# An antibody Fv modelled against a DUF2442 domain-containing protein

The target was a DUF2442 domain-containing protein from Pseudomonadota.

Target sequence: MKLRQFEQQQNYIFGLTFANGEFIETDLTPLIKDHVNATELASARIDQDWGCLEFKDGAVDIEPDTLYKWAKSHISPPH

Starting Fv, numbered sequentially along each chain: VH: QVQLVQSGAEVKKPGESVKVSCKASGYIFIFHELHWVRQAPGQGLEWMGWILALFDSTQYNEKFKGRVTITADKSTSTAYMELSSLRSEDTAVYYCARGPYGLQYWGQGTTVTVSS VL: DIQMTQSPSSLSASVGDRVTITCKASQNIGNYLAWYQQKPGKAPKLLISSGNRLQSGVPSRFSGSGSGTDFTLTISSLQPEDFATYFCQQSYNGRYTFGQGTKVEIK

Predicted starting complex, target first:
Amino acid sequence: MKLRQFEQQQNYIFGLTFANGEFIETDLTPLIKDHVNATELASARIDQDWGCLEFKDGAVDIEPDTLYKWAKSHISPPH
Amino acid sequence: QVQLVQSGAEVKKPGESVKVSCKASGYIFIFHELHWVRQAPGQGLEWMGWILALFDSTQYNEKFKGRVTITADKSTSTAYMELSSLRSEDTAVYYCARGPYGLQYWGQGTTVTVSS
Amino acid sequence: DIQMTQSPSSLSASVGDRVTITCKASQNIGNYLAWYQQKPGKAPKLLISSGNRLQSGVPSRFSGSGSGTDFTLTISSLQPEDFATYFCQQSYNGRYTFGQGTKVEIK
């Protein structure tokens, strides 16, 4: 399930839109905090070939099916 | 840079088991499926399964009928493939590989020879 | 399982020829198809992902086309280094399947 779009909403909270049309809001802190610090979050991009979410010019990349499974199991509750 | 480094060649007898290791570096191990693919001499490629260490989840090719077990050690970024009840037709080169969707990165291969 | 059938199983061609290899899926796989080149004694090399996306460092004479069930790899002008076996592979359902391979021999 490829990632189509993302939106950094606040800090580690991302809105993710997948190729199946699902939109999932999730807190990526437990997933990426040890690899991506707060200032590095601005480096987020999508690899168009693979649909991976990437940070730090590709030094940190998350396979789209991994990201999708994470997001489905870690839907951010309303604040 | 992504690297997948496999353990060395193995010679086994029918009925034994083999366990091949694949040490990953240059990427976040738990964020990617790690696949195993084999190739018998003069034959095509055969997908065996994958592991996603983040969730400790696996998927297997049914052809192996429970003879294959894929595991991972997150602390060493190492995946393992164990094939039990070996037969002579299991003689092959065994590769680990990483995707997504297309396997972009491959280990050097591990030759497993099963002979009496 | 999704079956992947390649045609032909082997072919002979001359340097400069246009070569086409086809791959048929037993069901619709969208664009979840990859093409590989393999030379003797080496691991496969990914050439094309997503049906038609040329990988970095792969010569532009390689191209992929098709979607759904019918896919084609084309080499527009065969070079001596293109002598190899080519495989297609589907990734649609999380259970990967390879085609049986196509051996390209130079006359």
């Amino acid at each position: 399930m490829k990632l189509r779009q993302f939106e950094q909403q606040q800090n580690y909270i991302f809105g993710l839109t997948f190729a199946n049309g699902e939109f999932i809001e999730t807190d990526l802190t437990p997933l990426i905090k040890d690899h991506v610090n707060a200032t590095e979050l601005a480096s987020a991009r999508i690899d168009q070939d693979w649909g991976c979410l990437e940070f730090k010019d590709g030094a940190v990349d998350i396979e789209p099916d991994t990201l999708y499974k994470w997001a489905k199991s870690h839907i951010s509750p309303p604040h | 840079q992504v690297q997948l480094v496999q353990s060395g060649a193995e010679v086994k007898k029918p009925g034994e088991s083999v366990k091949v290791s694949c040490k990953a570096s240059g990427y976040i191990f738990i964020f990617h499926e790690l696949h195993w693919v084999r190739q018998a001499p003069g034959q095509g490629l055969e997908w065996m399964g994958w592991i996603l260490a983040l969730f400790d989840s696996t998927q297997y090719n049914e052809k192996f009928k429970g003879r294959v077990t894929i595991t991972a050690d997150k602390s060493t970024s190492t995946a393992y493939m164990e094939l039990s009840s070996l037969r002579s037709e299991d003689t092959a080169v065994y590769y680990c590989a990483r995707g997504p969707y297309g396997l972009q990165y491959w280990g050097q291969g591990t030759t497993v020879t099963v002979s009496s | 399982d999704i079956q992947m059938t390649q045609s032909p199983s082997s072919l002979s061609a001359s340097v400069g020829d246009r070569v086409t290899i086809t791959c048929k899926a037993s069901q619709n796989i969208g664009n979840y198809l990859a093409w590989y080149q393999q030379k003797p004694g080496k691991a496969p090399k990914l050439l094309i992902s997503s049906g038609n996306r040329l990988q970095s460092g792969v010569p532009s004479r390689f191209s992929g086309s098709g979607s759904g069930t019918d896919f084609t790899l084309t080499i527009s002008s065969l070079q001596p280094e293109d002598f190899a076996t080519y495989f297609c592979q589907q990734s649609y359902n999380g259970r990967y399947t390879f085609g049986q391979g196509t051996k390209v021999e130079i006359k």

All structures and binding outcomes described here were predicted by computation, and none was measured.

## CDR-H3

The first mutant, VH Y101L, was computed to be unfavorable relative to the starting design. VH Tyr101 had hydrogen-bonded to the target's Met1 and Lys2 backbone and to Asp65, while resting against Lys2, Pro64 and Asp65. Leucine kept only the Lys2 contact, and VL Ser49 lost touch with target Trp50. A shorter side chain without a hydroxyl probably could not span this partly polar site.

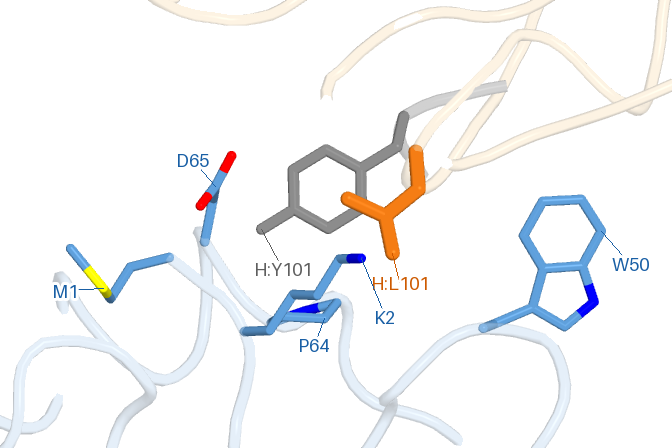
VH Y101L near target Met1, Lys2, Pro64 and Asp65, with the old side chain in gray, the new one in orange and target residues in blue. These views use one predicted model apiece and draw its polar contacts as dashes; the discussion ignores those that don't recur across predictions.

VH P100R was also computed to be unfavorable. The proline had nestled against target Trp50, Glu63 and Pro64, and arginine exchanged all of this for contact and a salt bridge with Asp65. The new charge pair apparently did not repay the loss of a compact ring that fitted the surface.

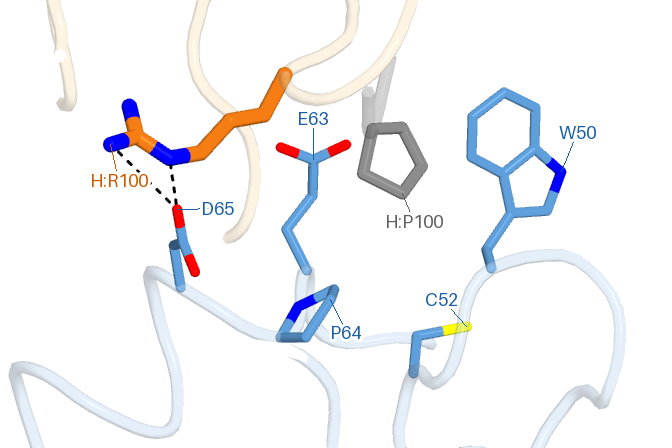
VH P100R with target Trp50, Glu63, Pro64 and Asp65.

## CDR-L2 and the adjoining framework

VL R53K was computed to be neutral, so the starting design remained the incumbent, the best so far. Arginine had lain against target Asp49 and formed a salt bridge with it, whereas lysine hardly reached it. That bridge may have contributed little, as is common where water competes for charged groups.

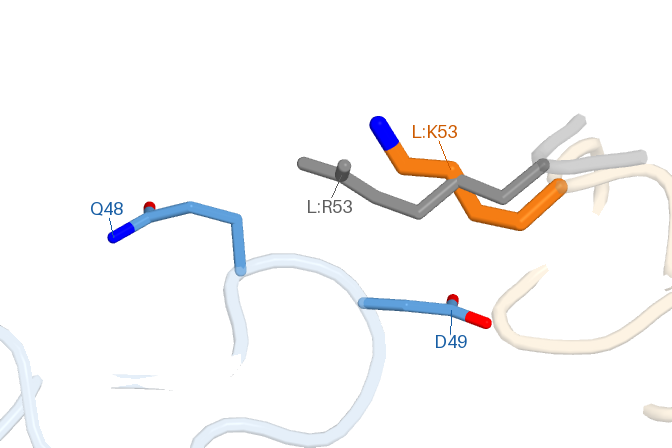
VL R53K beside target Gln48 and Asp49.

For VL S50R, the prediction was again essentially unchanged. Serine's hydrogen bond to target Lys2 gave way to an arginine bond with the backbone of target Asp49, and VH His32 gained a bond to target Glu63. However, arginine also brought positive charge close to Lys2, so gains and costs may have cancelled.

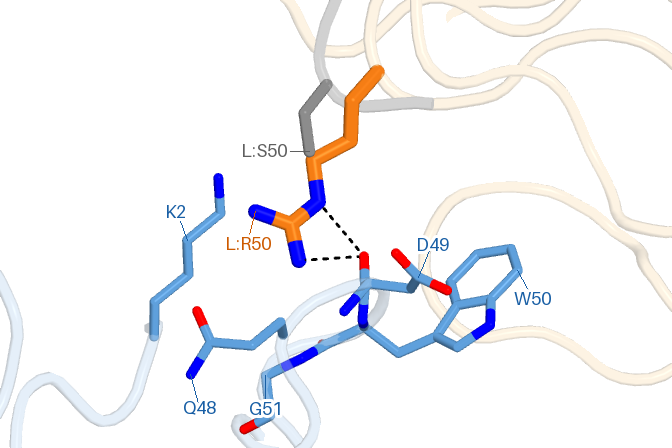
VL S50R among target Lys2, Asp49 and Trp50.

The framework replacement VL S49T was computed to be neither favorable nor unfavorable. Threonine leaned on target Trp50 as serine had, and its extra methyl group brought no new interaction.

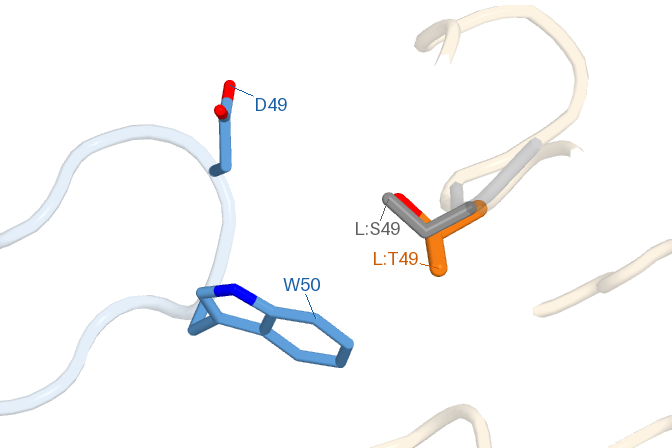
VL S49T next to target Asp49 and Trp50.

VL S49G was computed to be favorable, and this mutant became the incumbent. Glycine gave up nearly all of serine's contact with target Trp50, while VH His32 gained a hydrogen bond to target Glu63. That bond had also appeared in the neutral VL S50R mutant, so it was unlikely to be the whole explanation. Removing the side chain may have given the bulky tryptophan room to settle.

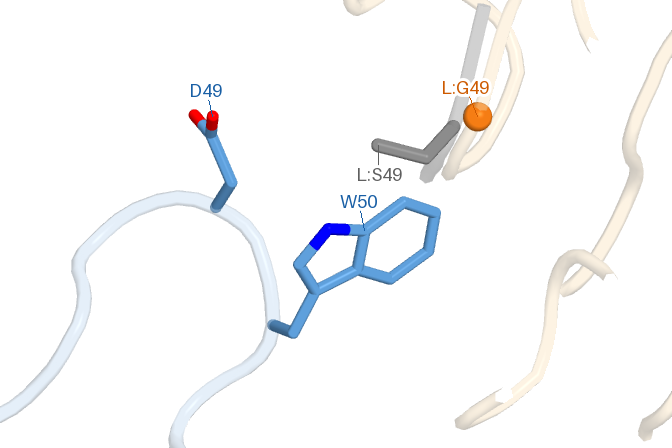
VL S49G next to target Asp49 and Trp50.

Made on this new incumbent, VL G49A was computed to be unfavorable. Alanine's methyl group restored contact with target Trp50. Serine, threonine and alanine thus all touched the tryptophan and all fared less well than glycine, suggesting that space, or glycine's backbone freedom, was worth more than the contact. VL Gly49 was retained.

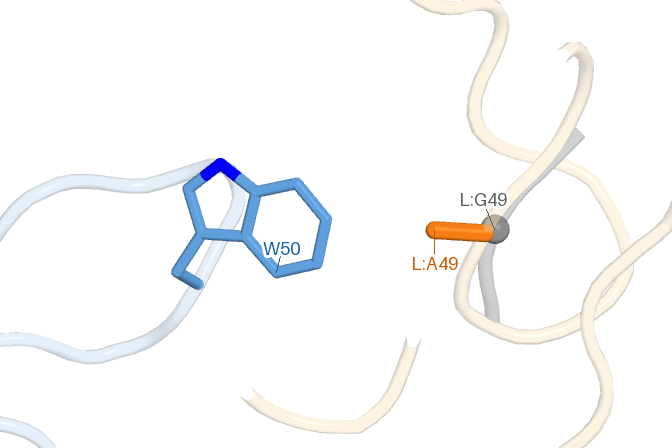
VL G49A beside target Trp50.

## The heavy-chain loops around target Glu63

Computation found VH E33N favorable, and it joined VL S49G in the incumbent. The glutamate had made a backbone hydrogen bond with target Glu63, but its negative charge sat near both Glu63 and Asp65. Asparagine preserved the bond without the charge. Relief of repulsion was the likely benefit, since a replacement can help without adding any contact.

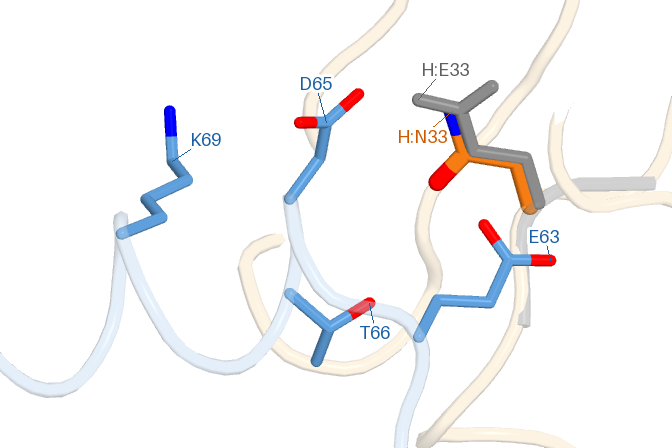
VH E33N with target Glu63, Asp65, Thr66 and Lys69.

VH Y101L, tried on this updated background, was computed to be strongly unfavorable. Here tyrosine had bonded to the target's Met1 backbone and touched Lys2, Trp50 and Pro64, of which leucine retained only Lys2 and Trp50. The losses spread across VH: Phe31 parted from target Asp61, Pro100 from target Pro64, and His32 lost its bond to target Glu63. Tyrosine seemed to help seat the neighboring loop as well as its own.

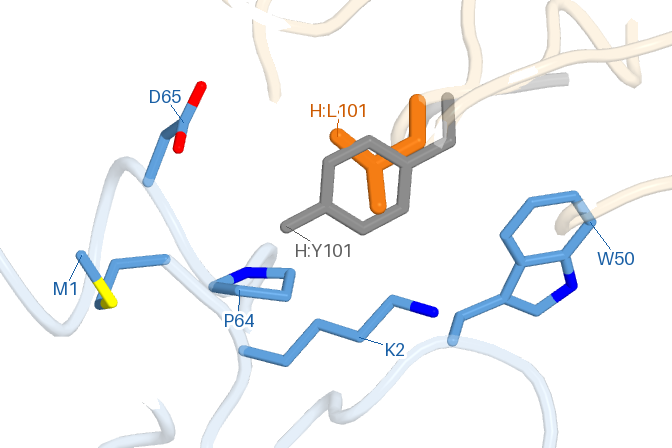
VH Y101L with target Met1, Lys2, Trp50, Pro64 and Asp65.

The mutant VH F31I was likewise computed to be strongly unfavorable. Phenylalanine had filled a largely hydrophobic site formed by target Leu31, Ile32, His35, Val60, Asp61 and Ile62, and its backbone had bonded to the Glu63 backbone and to Thr66. Isoleucine reached only Leu31 and Ile62.

Although VH Leu54 gained contact with target Trp70, VH Ile28 left target Val60, VH Pro100 left target Pro64, and VH Asn33 lost its bond to target Glu63. Hydrophobicity alone was evidently insufficient. The broad, flat ring probably anchored the region in a way that a smaller, branched side chain could not.

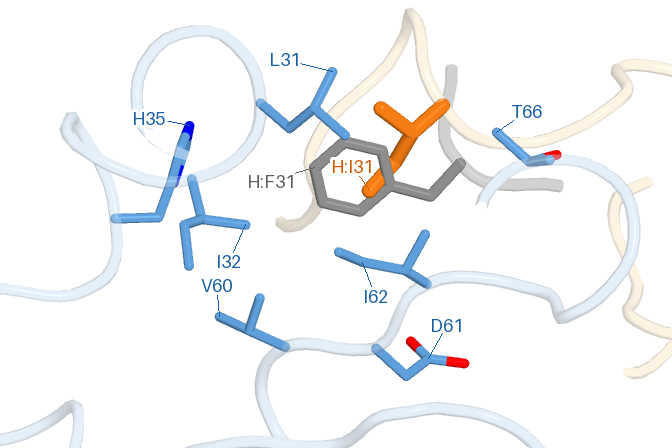
VH F31I among target Leu31, Ile32, His35, Val60, Asp61, Ile62 and Thr66.

In CDR-H2, VH L52Q was computed to be favorable and was carried into the incumbent. Leucine had simply rested against target Thr66, whereas glutamine hydrogen-bonded to it. VH Phe55 also came into contact with Thr66, while VH Phe31 lost its backbone bond to that residue and VH Leu54 drew away from target Leu31. An amide plausibly suited the threonine's hydroxyl well enough to outweigh those losses.

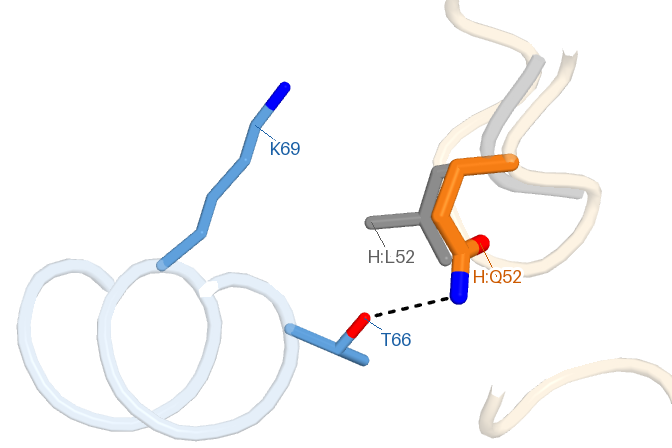
VH L52Q near target Thr66 and Lys69.

## CDR-L1 and target Lys2

VL N31D was computed to be neutral and was not kept. Asparagine had only grazed target Lys2, and aspartate formed a salt bridge with it, but VH Gln104 lost a hydrogen bond to target Trp50. That loss, or the cost of stripping water from the charges, may have offset the bridge.

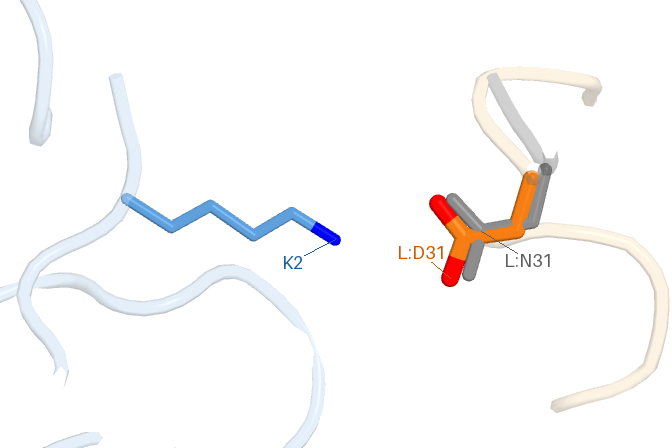
VL N31D beside target Lys2.

Nor did VL Y32F appreciably shift the computed outcome. Both rings lay against target Lys2, which suggested that the tyrosine hydroxyl was dispensable here. The incumbent kept its tyrosine.

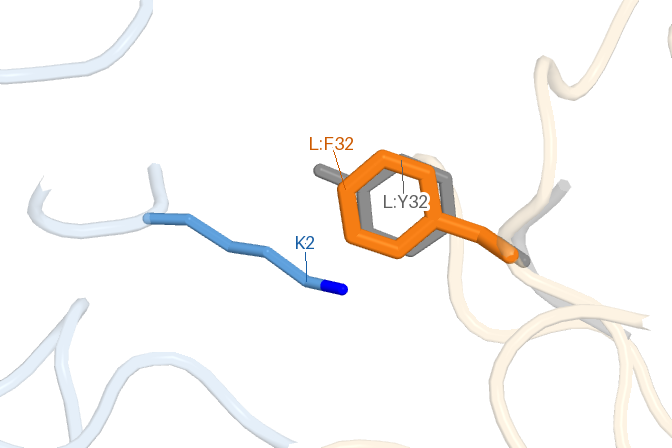
VL Y32F beside target Lys2.

## CDR-H2 and CDR-H3

VH F55Q was computed to be unfavorable. Phenylalanine had covered target Thr66, Lys69 and Trp70, and glutamine kept Lys69 and Trp70 while adding a hydrogen bond to Ser73. VH Leu54 gained contacts with target Leu31 and Trp70, but VH Gln52 now merely touched Thr66 without bonding to it. The aromatic ring probably matched the tryptophan and the lysine's hydrocarbon stem better, and may also have helped position Gln52.

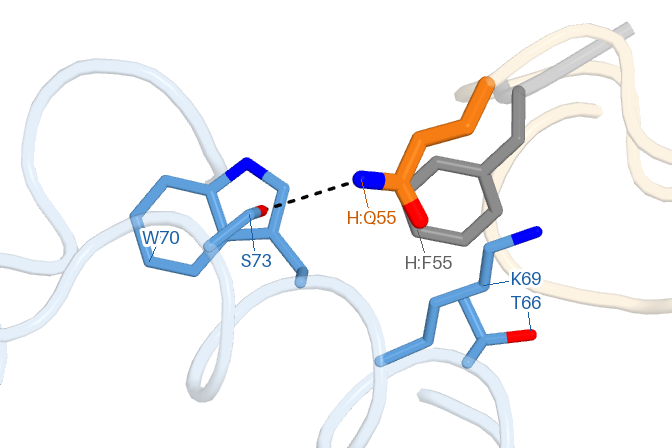
VH F55Q with target Thr66, Lys69, Trp70 and Ser73.

The computed effect of VH P100K was unfavorable too. Lysine preserved proline's contacts with target Trp50, Cys52, Glu63 and Pro64 and added a salt bridge to Asp61. VH Asn33 and Tyr101 gained contact with target Glu63 and Asp65, respectively, but hydrogen bonds from VH His32 to target Glu63 and from VH Gln104 to target Trp50 disappeared. Since arginine had also done worse despite a salt bridge, proline's rigidity may have mattered for holding the loop in shape.

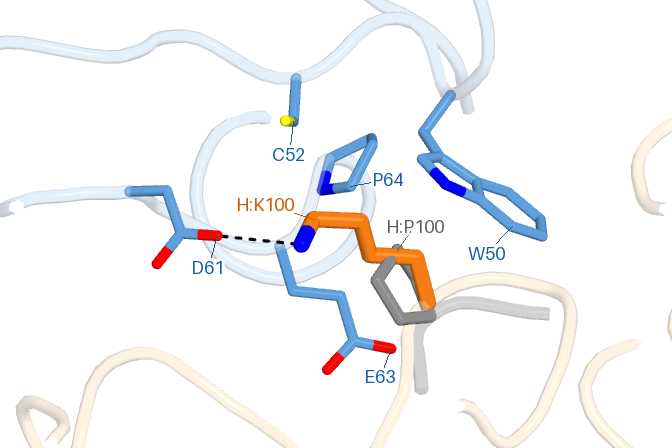
VH P100K among target Trp50, Cys52, Asp61, Glu63 and Pro64.

## The whole interface

The best design combined VL S49G, VH E33N and VH L52Q. It was computed to be far more favorable than the starting Fv, and its interface was predicted with confidence.

Final Fv: VH: QVQLVQSGAEVKKPGESVKVSCKASGYIFIFHNLHWVRQAPGQGLEWMGWIQALFDSTQYNEKFKGRVTITADKSTSTAYMELSSLRSEDTAVYYCARGPYGLQYWGQGTTVTVSS VL: DIQMTQSPSSLSASVGDRVTITCKASQNIGNYLAWYQQKPGKAPKLLIGSGNRLQSGVPSRFSGSGSGTDFTLTISSLQPEDFATYFCQQSYNGRYTFGQGTKVEIK

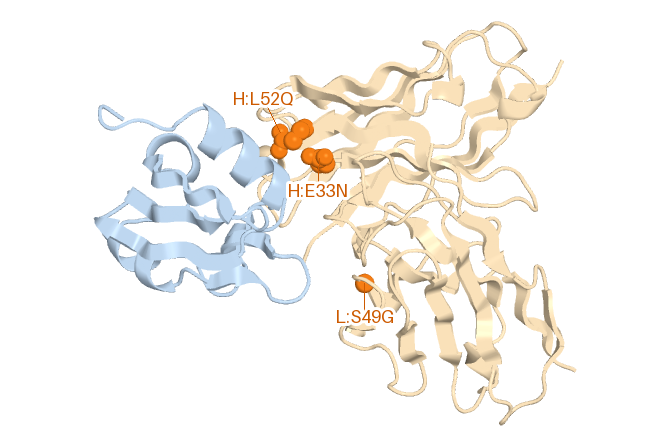
The final complex, with the target in pale blue, the Fv in pale orange and side chains that differ from the start as orange spheres.

The predictions favored aromatic anchors: VH Phe31 in the hydrophobic site around target Leu31, Ile32, Val60 and Ile62, VH Tyr101 between target Met1, Lys2 and Pro64, and VH Phe55 against target Lys69 and Trp70. Around target Trp50, they favored a compact proline at VH 100 and no side chain at VL 49.

Neutral amides were preferred at VH 33, beside the target's acidic Glu63 and Asp65, and at VH 52, facing target Thr66. VH His32 and Arg98 supplied polar partners for target Asp61 in the final model, though neither was varied. VL 31, 32, 50 and 53 tolerated the replacements tried without benefiting from them.

By these predictions, a binder should avoid aliphatic replacements for VH Phe31 or Tyr101, glutamine in place of VH Phe55, negative charge at VH 33 and long basic side chains at VH 100. None of the added salt bridges improved predicted binding, and the gains came instead from making room, removing a like charge and matching a polar partner.